# Nanobody design against ThiS

The target was the thiamine biosynthesis protein ThiS from Chloroflexota.

Target sequence: MIKIVINGLEQEMPEATTVKSYLDEMGFVGNYVAVAINGNIIDRKSFPEICFSNNDIVEIVRPVGGG

Starting nanobody, numbered sequentially rather than by an antibody scheme: QVQLVESGGGLVQAGGSLRLSCAASGRTFSLYAMGWFRQAQGKEREFVATITYRLGIKYYTNSVKGRFTISRDDATNTVYLQMNSLKPEDTAIYYCAAKVPSDILLESLFTNYDYWGQGTQVTVSS

Folding the sequences together gives this model.
């Protein structure tokens, strides 16, 4: 298990949890989101390949607005 | 329909340990998460811990981190709360709860649970 912070919330998850697998479980499937890990924006094409690491600080933002 | 039955509550001395169990039955395949809430006499019900169904992602309220561990046995559809280093302030009715998926799950993991058990009393004496 690793500990990471996503949107200010500390949580524990299995090692080798990918960004895509996390988004799929948390109900982001079919939604467009932006992900930053430790301040670095992650390319959407890399979501299936990038795993979270212990102590990562992650921001997940769902674009909302006029358009 | 999902039914939740808690067990394992009781009286324990401060510093002691207790393990709560929550057996889920019915249409459990549609669940997203299961968790524990507690309500002390005269207080609002508060979130304690939750575990997600597929990946087993765990969240804890700050006051129990390092002392409580949530876990799940998929073969029996049972969620456990191992409570160590118990304090008198942990005295409460503990409720098992289950949540179905929604579009904004991260912000709602602490609220809006869909199914609730009847509760089990935990009393920690000094």
């Amino acid at each position: 298990m690793i500990k990471i912070v996503i949107n200010g919330l500390e949580q524990e998850m299995p090692e080798a949890t990918t960004v895509k697998s996390y988004l799929d479980e948390m109900g982001f499937v079919g939604n467009y989101v932006a992900v930053a890990i430790n301040g670095n924006i992650i390319d959407r094409k890399s979501f299936p390949e990038i795993c979270f690491s212990n102590n990562d600080i992650v921001e997940i933002v769902r674009p909302v607005g006029g358009g | 329909q999902v039914q939740l039955v808690e067990s394992g509550g009781g009286l324990v001395q401060a510093g002691g340990s207790l393990r709560l169990s929550c057996a889920a039955s019915g249409r459990t395949f549609s669940l997203y998460a299961m968790g524990w809430f507690r309500q002390a006499q005269g207080k609002e019900r508060e979130f304690v811990a939750t575990i997600t169904y597929r990946l087993g992602i765990k969240y804890y309220t700050n006051s129990v981190k390092g002392r409580f561990t949530i876990s799940r046995d998929d073969a029996t559809n049972t969620v456990y709360l191992q409570m160590n280093s118990l304090k008198p302030e942990d005295t409460a009715i503990y409720y098992c709860a289950a949540k179905v998926p929604s579009d904004i799950l991260l912000e709602s993991l602490f609220t809006n649970y869909d199914y609730w058990g009847q509760g089990t009393q935990v009393t920690v004496s000094s």

All structures and effects on binding are computational predictions, not measurements.

## Candidate 1: I57F/S102Y/D103N

In the binder's CDR2, I57 lay against the target's Q11, M13 and Y22. In CDR3, S102 had no stable contact and D103 grazed target G27. Together the substitutions were predicted to destabilize the complex severely. No reliable binding mode emerged. A phenylalanine ring may have been too bulky at 57, but the CDR3 changes could also have been responsible.

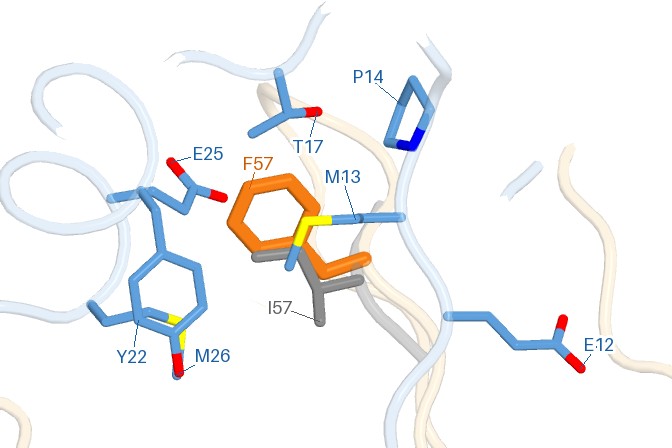
I57F near target M13, Y22 and E25, with the old side chain gray, the new one orange and target residues blue. Dashes in these pictures mark polar contacts in a single prediction; some don't hold up in repeat predictions, and the text doesn't count them.

## Candidate 2: Y32F/Y53S

Binder Y32, in CDR1, rested on E25 and M26 of the target's helix, while Y53, in CDR2, only brushed E25. The pair was predicted to strengthen binding and was carried forward. S53 hydrogen-bonded to E25, F32 lost steady contact, and binder L105 gained a backbone hydrogen bond with M26. Trimming these side chains may have let the loops settle closer to the helix.

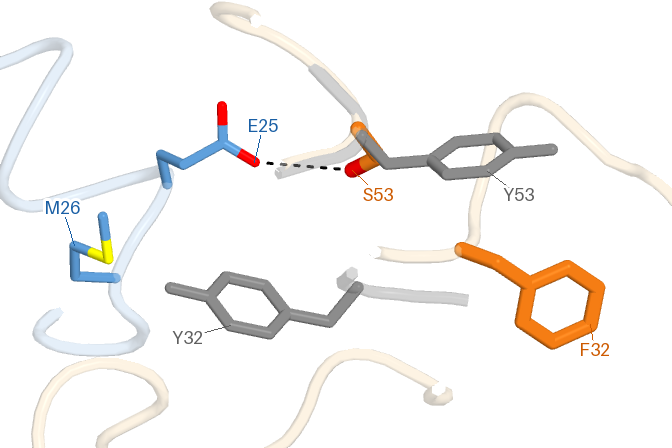
Y32F and Y53S beside target E25 and M26.

## Candidate 3: L55I/I104L/L105N

Binder L55 touched target S21 and E25. In CDR3, I104 contacted target F28 and R62, and L105 held M26 through packing and a backbone hydrogen bond. A predicted gain made this the best design so far.

I55, which branches closer to the backbone than leucine, also reached target P14 and T17. L104 shifted onto E25 and M26. N105 kept only faint contact, but binder L106 took over the bond to M26 and reached N7, while L109 met M26 too. Broader packing in both loops probably helped, though no substitution could be credited alone.

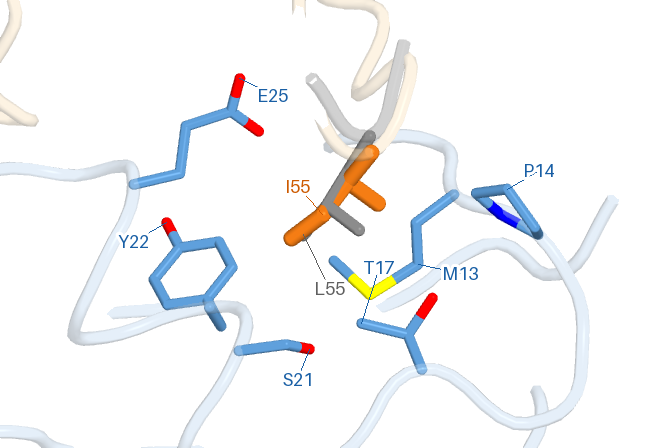
L55I among target P14, T17, S21 and E25.

## Candidate 4: I55L/K58R/S102P

Binder I55 spanned target P14, T17, S21 and E25. K58 leaned on target M1 and paired its backbone with E12, and S102 had no regular partner. This combination was predicted to impair binding. R58 kept the lysine's contacts and P102 added none, while L55 lost P14 and T17, and binder L104 left E25 and M26. Thinner packing was a plausible cause.

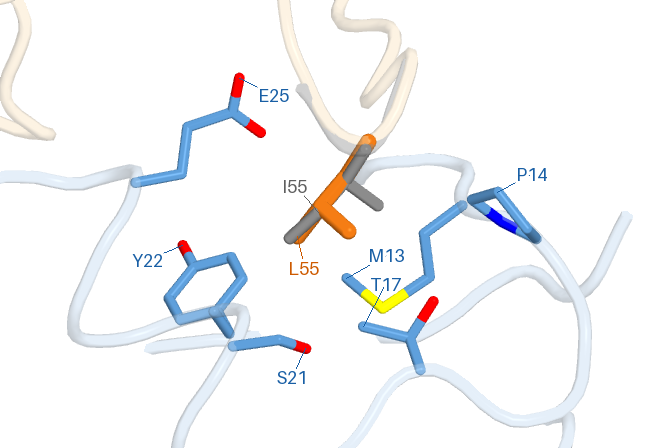
I55L with target P14, T17, S21 and E25.

## Candidate 5: K58R/L104P

Binder K58 engaged target M1 and E12, and L104 covered E25 and M26. The result was a predicted loss. R58 again preserved its contacts, but P104 lay against target G27 instead, and binder I55 slipped off P14 and T17. Proline, which is short and restricts the backbone, may have reshaped CDR3 and shifted the binder.

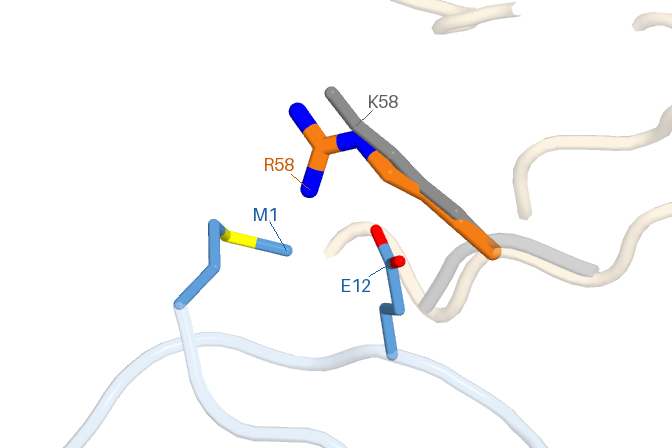
K58R next to target M1 and E12.

## Candidate 6: I55L/K58R/L104P

This candidate added I55L to the previous pair, replacing the binder's contact with target P14 and T17 as well as its residues at M1, E12 and M26. It was predicted to weaken binding greatly. L55 missed P14 and T17, P104 moved to target F28, and binder L106 lost its backbone bond to M26. The larger drop than in candidate 5 suggested that isoleucine at 55 mattered in this background.

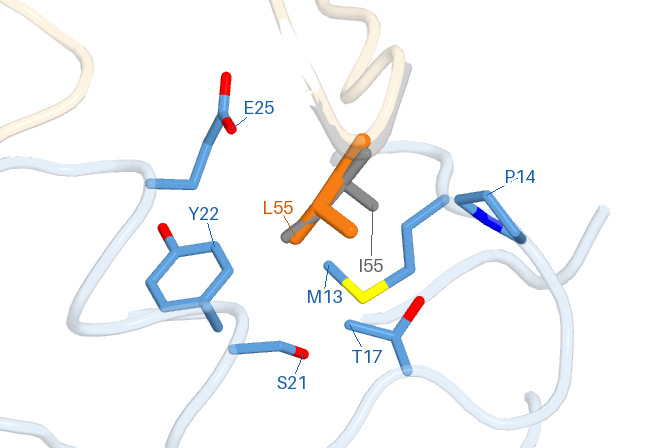
I55L facing target P14, T17, S21 and E25.

## Candidate 7: S53T/G56S/L109V

Binder S53 made a backbone hydrogen bond to target E25, G56 skimmed M1, E12, P14 and E25, and L109 sat on M26. The three changes were predicted to diminish binding. T53 kept its bond, S56 remained marginal, and the shorter V109 hardly reached M26. Binder R54 gained a salt bridge to E25, but I55 lost its backbone bond there, along with P14 and T17. Added bulk may have distorted the CDR2 turn.

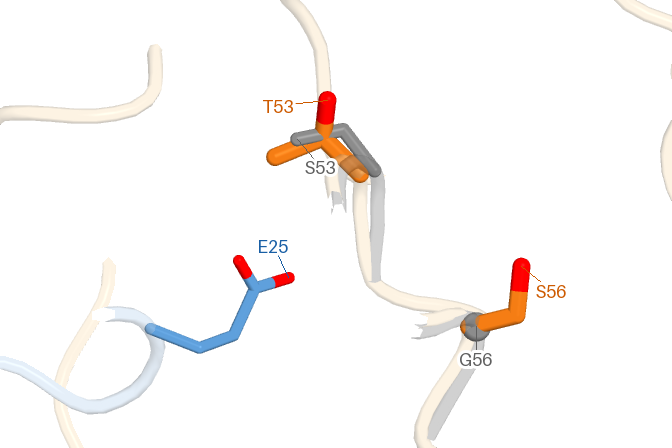
G56S and S53T around target E25.

## Candidate 8: I55L/S102P

Binder I55 reached target P14 and T17 beside the helix, while S102 made no lasting contact. The pair was predicted to destabilize the complex. L55 gave up that reach, binder L104 lost E25, and L106 lost its bond to M26. P102 remained free of steady contacts, so any effect probably came through loop shape. K58R was evidently not needed for the predicted loss in candidate 4.

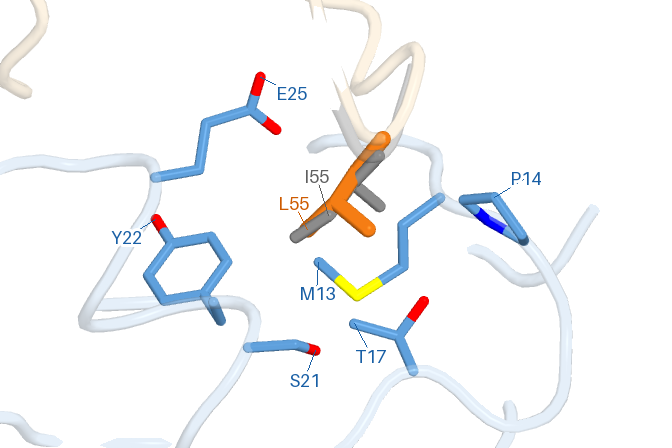
I55L alongside target P14, T17, S21 and E25.

## Candidate 9: S53G/L106F/F110G

Binder S53 bonded to target E25 through its backbone. L106 touched target N7, M26 and F28, and F110 by now had no steady partner. These substitutions were predicted to boost binding, and the candidate became the best design so far.

F106 kept the backbone bond to M26 and lay against target I6, N7, L9 and F28, a largely hydrophobic patch suited to an aromatic ring. G53 retained the E25 bond, and G110 stayed out of contact. The ring offered the clearest explanation, although the glycines may also have helped the loops fit.

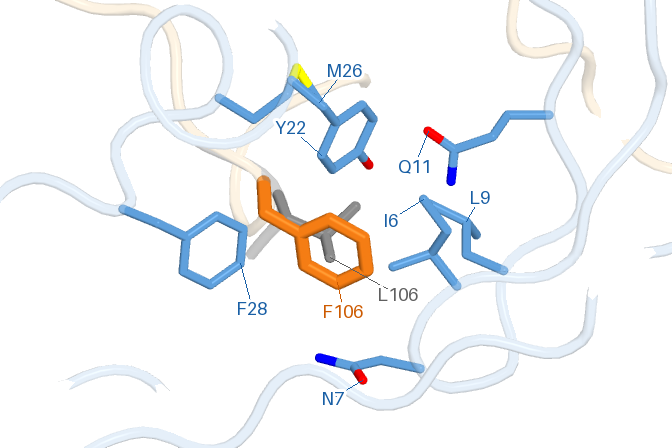
L106F amid target I6, N7, L9, M26 and F28.

## Candidate 10: G53A/K58R/L109K

Binder G53 hydrogen-bonded to target E25, K58 met M1 and E12, and L109 rested against M26. A large predicted loss followed. A53 and R58 kept their contacts, but K109 no longer held M26, and binder F106 lost target I6 and N7. A charged side chain was probably a poor partner for methionine and may have unsettled CDR3.

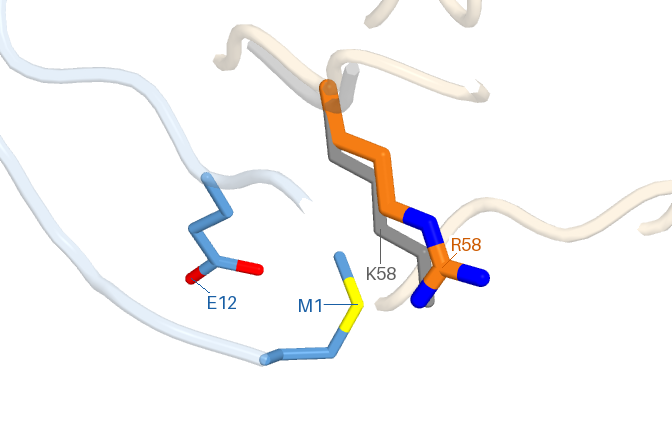
K58R beside target M1 and E12.

## Candidate 11: G53R/I55L

Binder G53 and I55 both made backbone bonds to target E25, with I55 also touching P14, T17 and S21. Binding was predicted to weaken. Both bonds survived, but R53 formed no salt bridge with the acidic E25, and L55 lost P14 and T17. Binder R54 and L104 also lost their packing against E25, suggesting that the arginine was hard to accommodate.

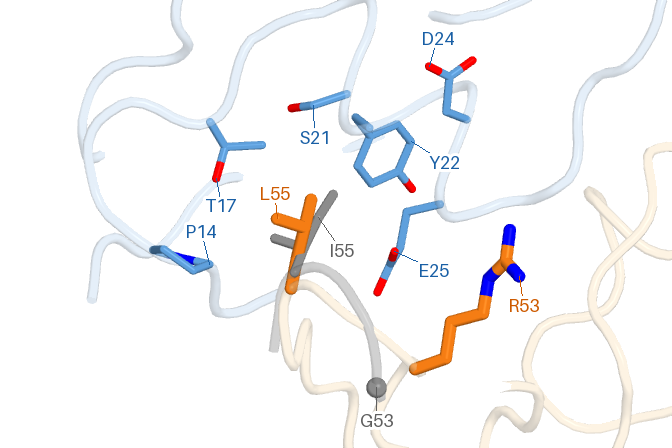
I55L and G53R near target S21, D24 and E25.

## Candidate 12: I55L/L104I

Binder I55 covered target P14, T17, S21 and E25, and L104 touched E25. Predicted binding was essentially unchanged, and the best design so far was retained. I104 kept the E25 contact, while L55 again lost P14 and T17. Either those contacts mattered little here or I104 compensated for them.

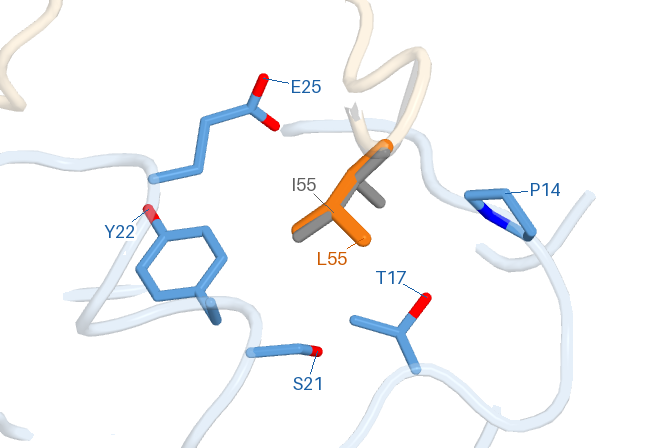
I55L against target P14, T17, S21 and E25.

## Candidate 13: I57L/K58S/L109E

Binder I57 nestled against target Q11, Y22 and M26, K58 engaged M1 and E12, and L109 contacted M26. The set was predicted to impair binding severely. The complex could not be modelled with confidence, so contacts offered no explanation. Reshaping 57, shortening 58 and placing a charge beside M26 were all possible causes.

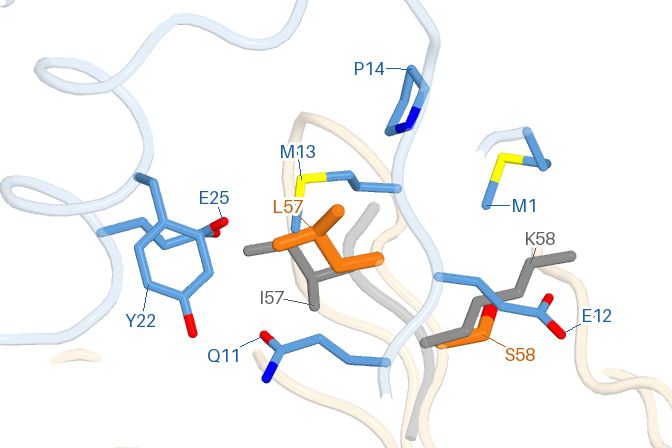
I57L and K58S, laid onto the earlier design's pose, near target M1, Q11, E12 and Y22.

## Candidate 14: Y59R/L104F/L109M

Binder Y59, in CDR2, lay on target L9, while L104 touched E25 and L109 touched M26. This candidate was predicted to diminish binding. F104 and M109 both contacted M26, but R59 only grazed L9 and E10, and binder I55 lost packing against P14, T17 and E25. Arginine probably covered the hydrophobic L9 less well than tyrosine, and the larger ring at 104 may have shifted the binder.

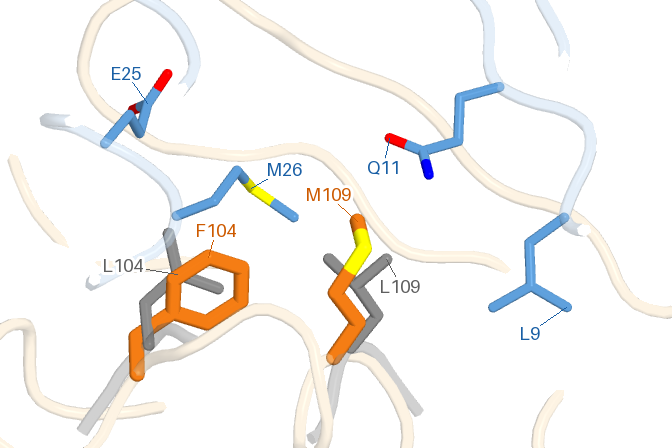
L104F and L109M near target L9, Q11, E25 and M26.

## Candidate 15: I55L/L104P/F106L

Binder I55 extended to target P14 and T17, L104 met E25, and F106 covered I6, N7, L9 and F28 while bonding to M26. The changes were predicted to destabilize the complex greatly. L55 lost its extra reach, and P104 and L106 kept only glancing contacts around target G27. With the M26 bond also gone, CDR3 appeared to have lost much of its hold.

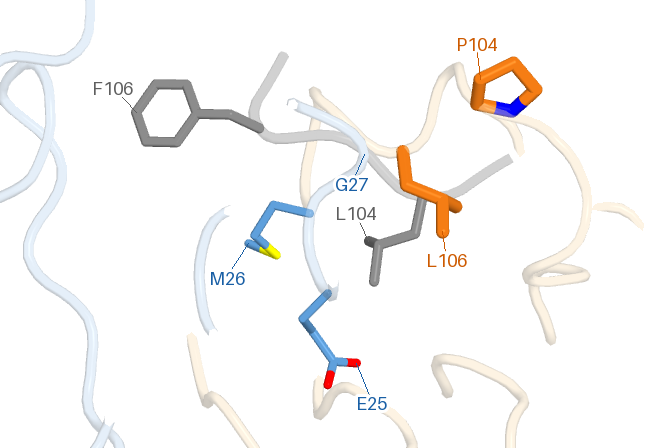
F106L and L104P near target E25, M26 and G27, with the old binder laid onto the new pose.

## Candidate 16: I55L/L104P

Binder I55 lay between target P14, T17 and the helix, and L104 rested on E25. The predicted loss was large. L55 lost P14 and T17, P104 scarcely met G27, and binder F106, though still present, lost target L9 and its backbone bond to M26. Candidate 12 differed only in having isoleucine at 104, which implicated the proline, probably through distortion of CDR3.

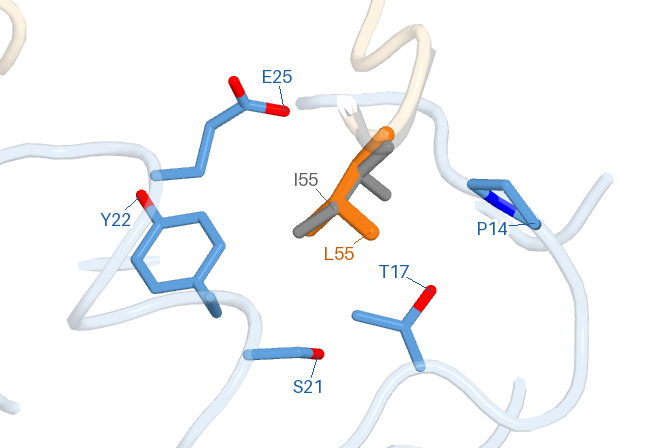
I55L near target P14, T17, S21 and E25.

## The resulting design

Candidate 9 was the best overall, with a confidently modelled interface and a large predicted gain over the start. It carried Y32F/Y53G/L55I/I104L/L105N/L106F/F110G.

Final sequence: QVQLVESGGGLVQAGGSLRLSCAASGRTFSLFAMGWFRQAQGKEREFVATITGRIGIKYYTNSVKGRFTISRDDATNTVYLQMNSLKPEDTAIYYCAAKVPSDLNFESLGTNYDYWGQGTQVTVSS

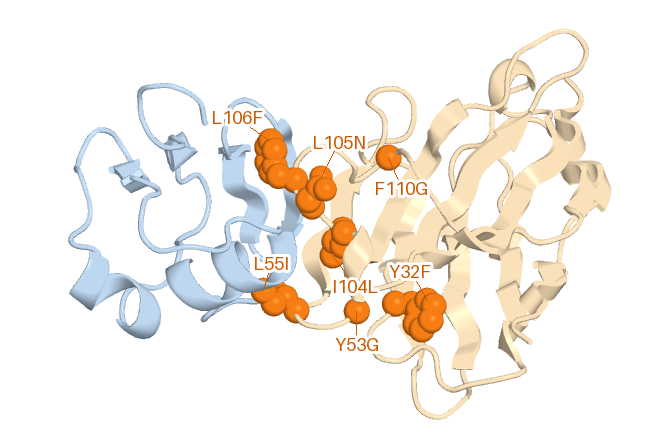
The final complex, with the target pale blue, the binder pale orange and side chains that differ from the start as orange spheres.

## What the target wants

The predictions favored a binder that surrounded target E25 and M26 with two loops. In CDR2, binder residues 52 to 55 hydrogen-bonded to E25, mostly through the backbone, with glycine or serine at 53 in the improved designs. Isoleucine at 55 reached target P14 and T17, although leucine was tolerated alongside I104. Binder I57 against target Y22, K58 along M1 and E12, and Y59 on L9 completed this side.

In CDR3, the predictions favored leucine or isoleucine at 104, phenylalanine at 106 for the target's I6, L9 and F28 patch, and leucine at 109 against M26. The backbone bond from binder 106 to target M26 was retained in the best design, as were salt bridges from binder K65 to target E10 and binder E107 to target R62.

The clearest predicted liability was proline at binder 104. Charge at 109, replacement of I57 and larger residues in the CDR2 turn also accompanied predicted losses, but only in combination with other substitutions, so those warnings are less certain.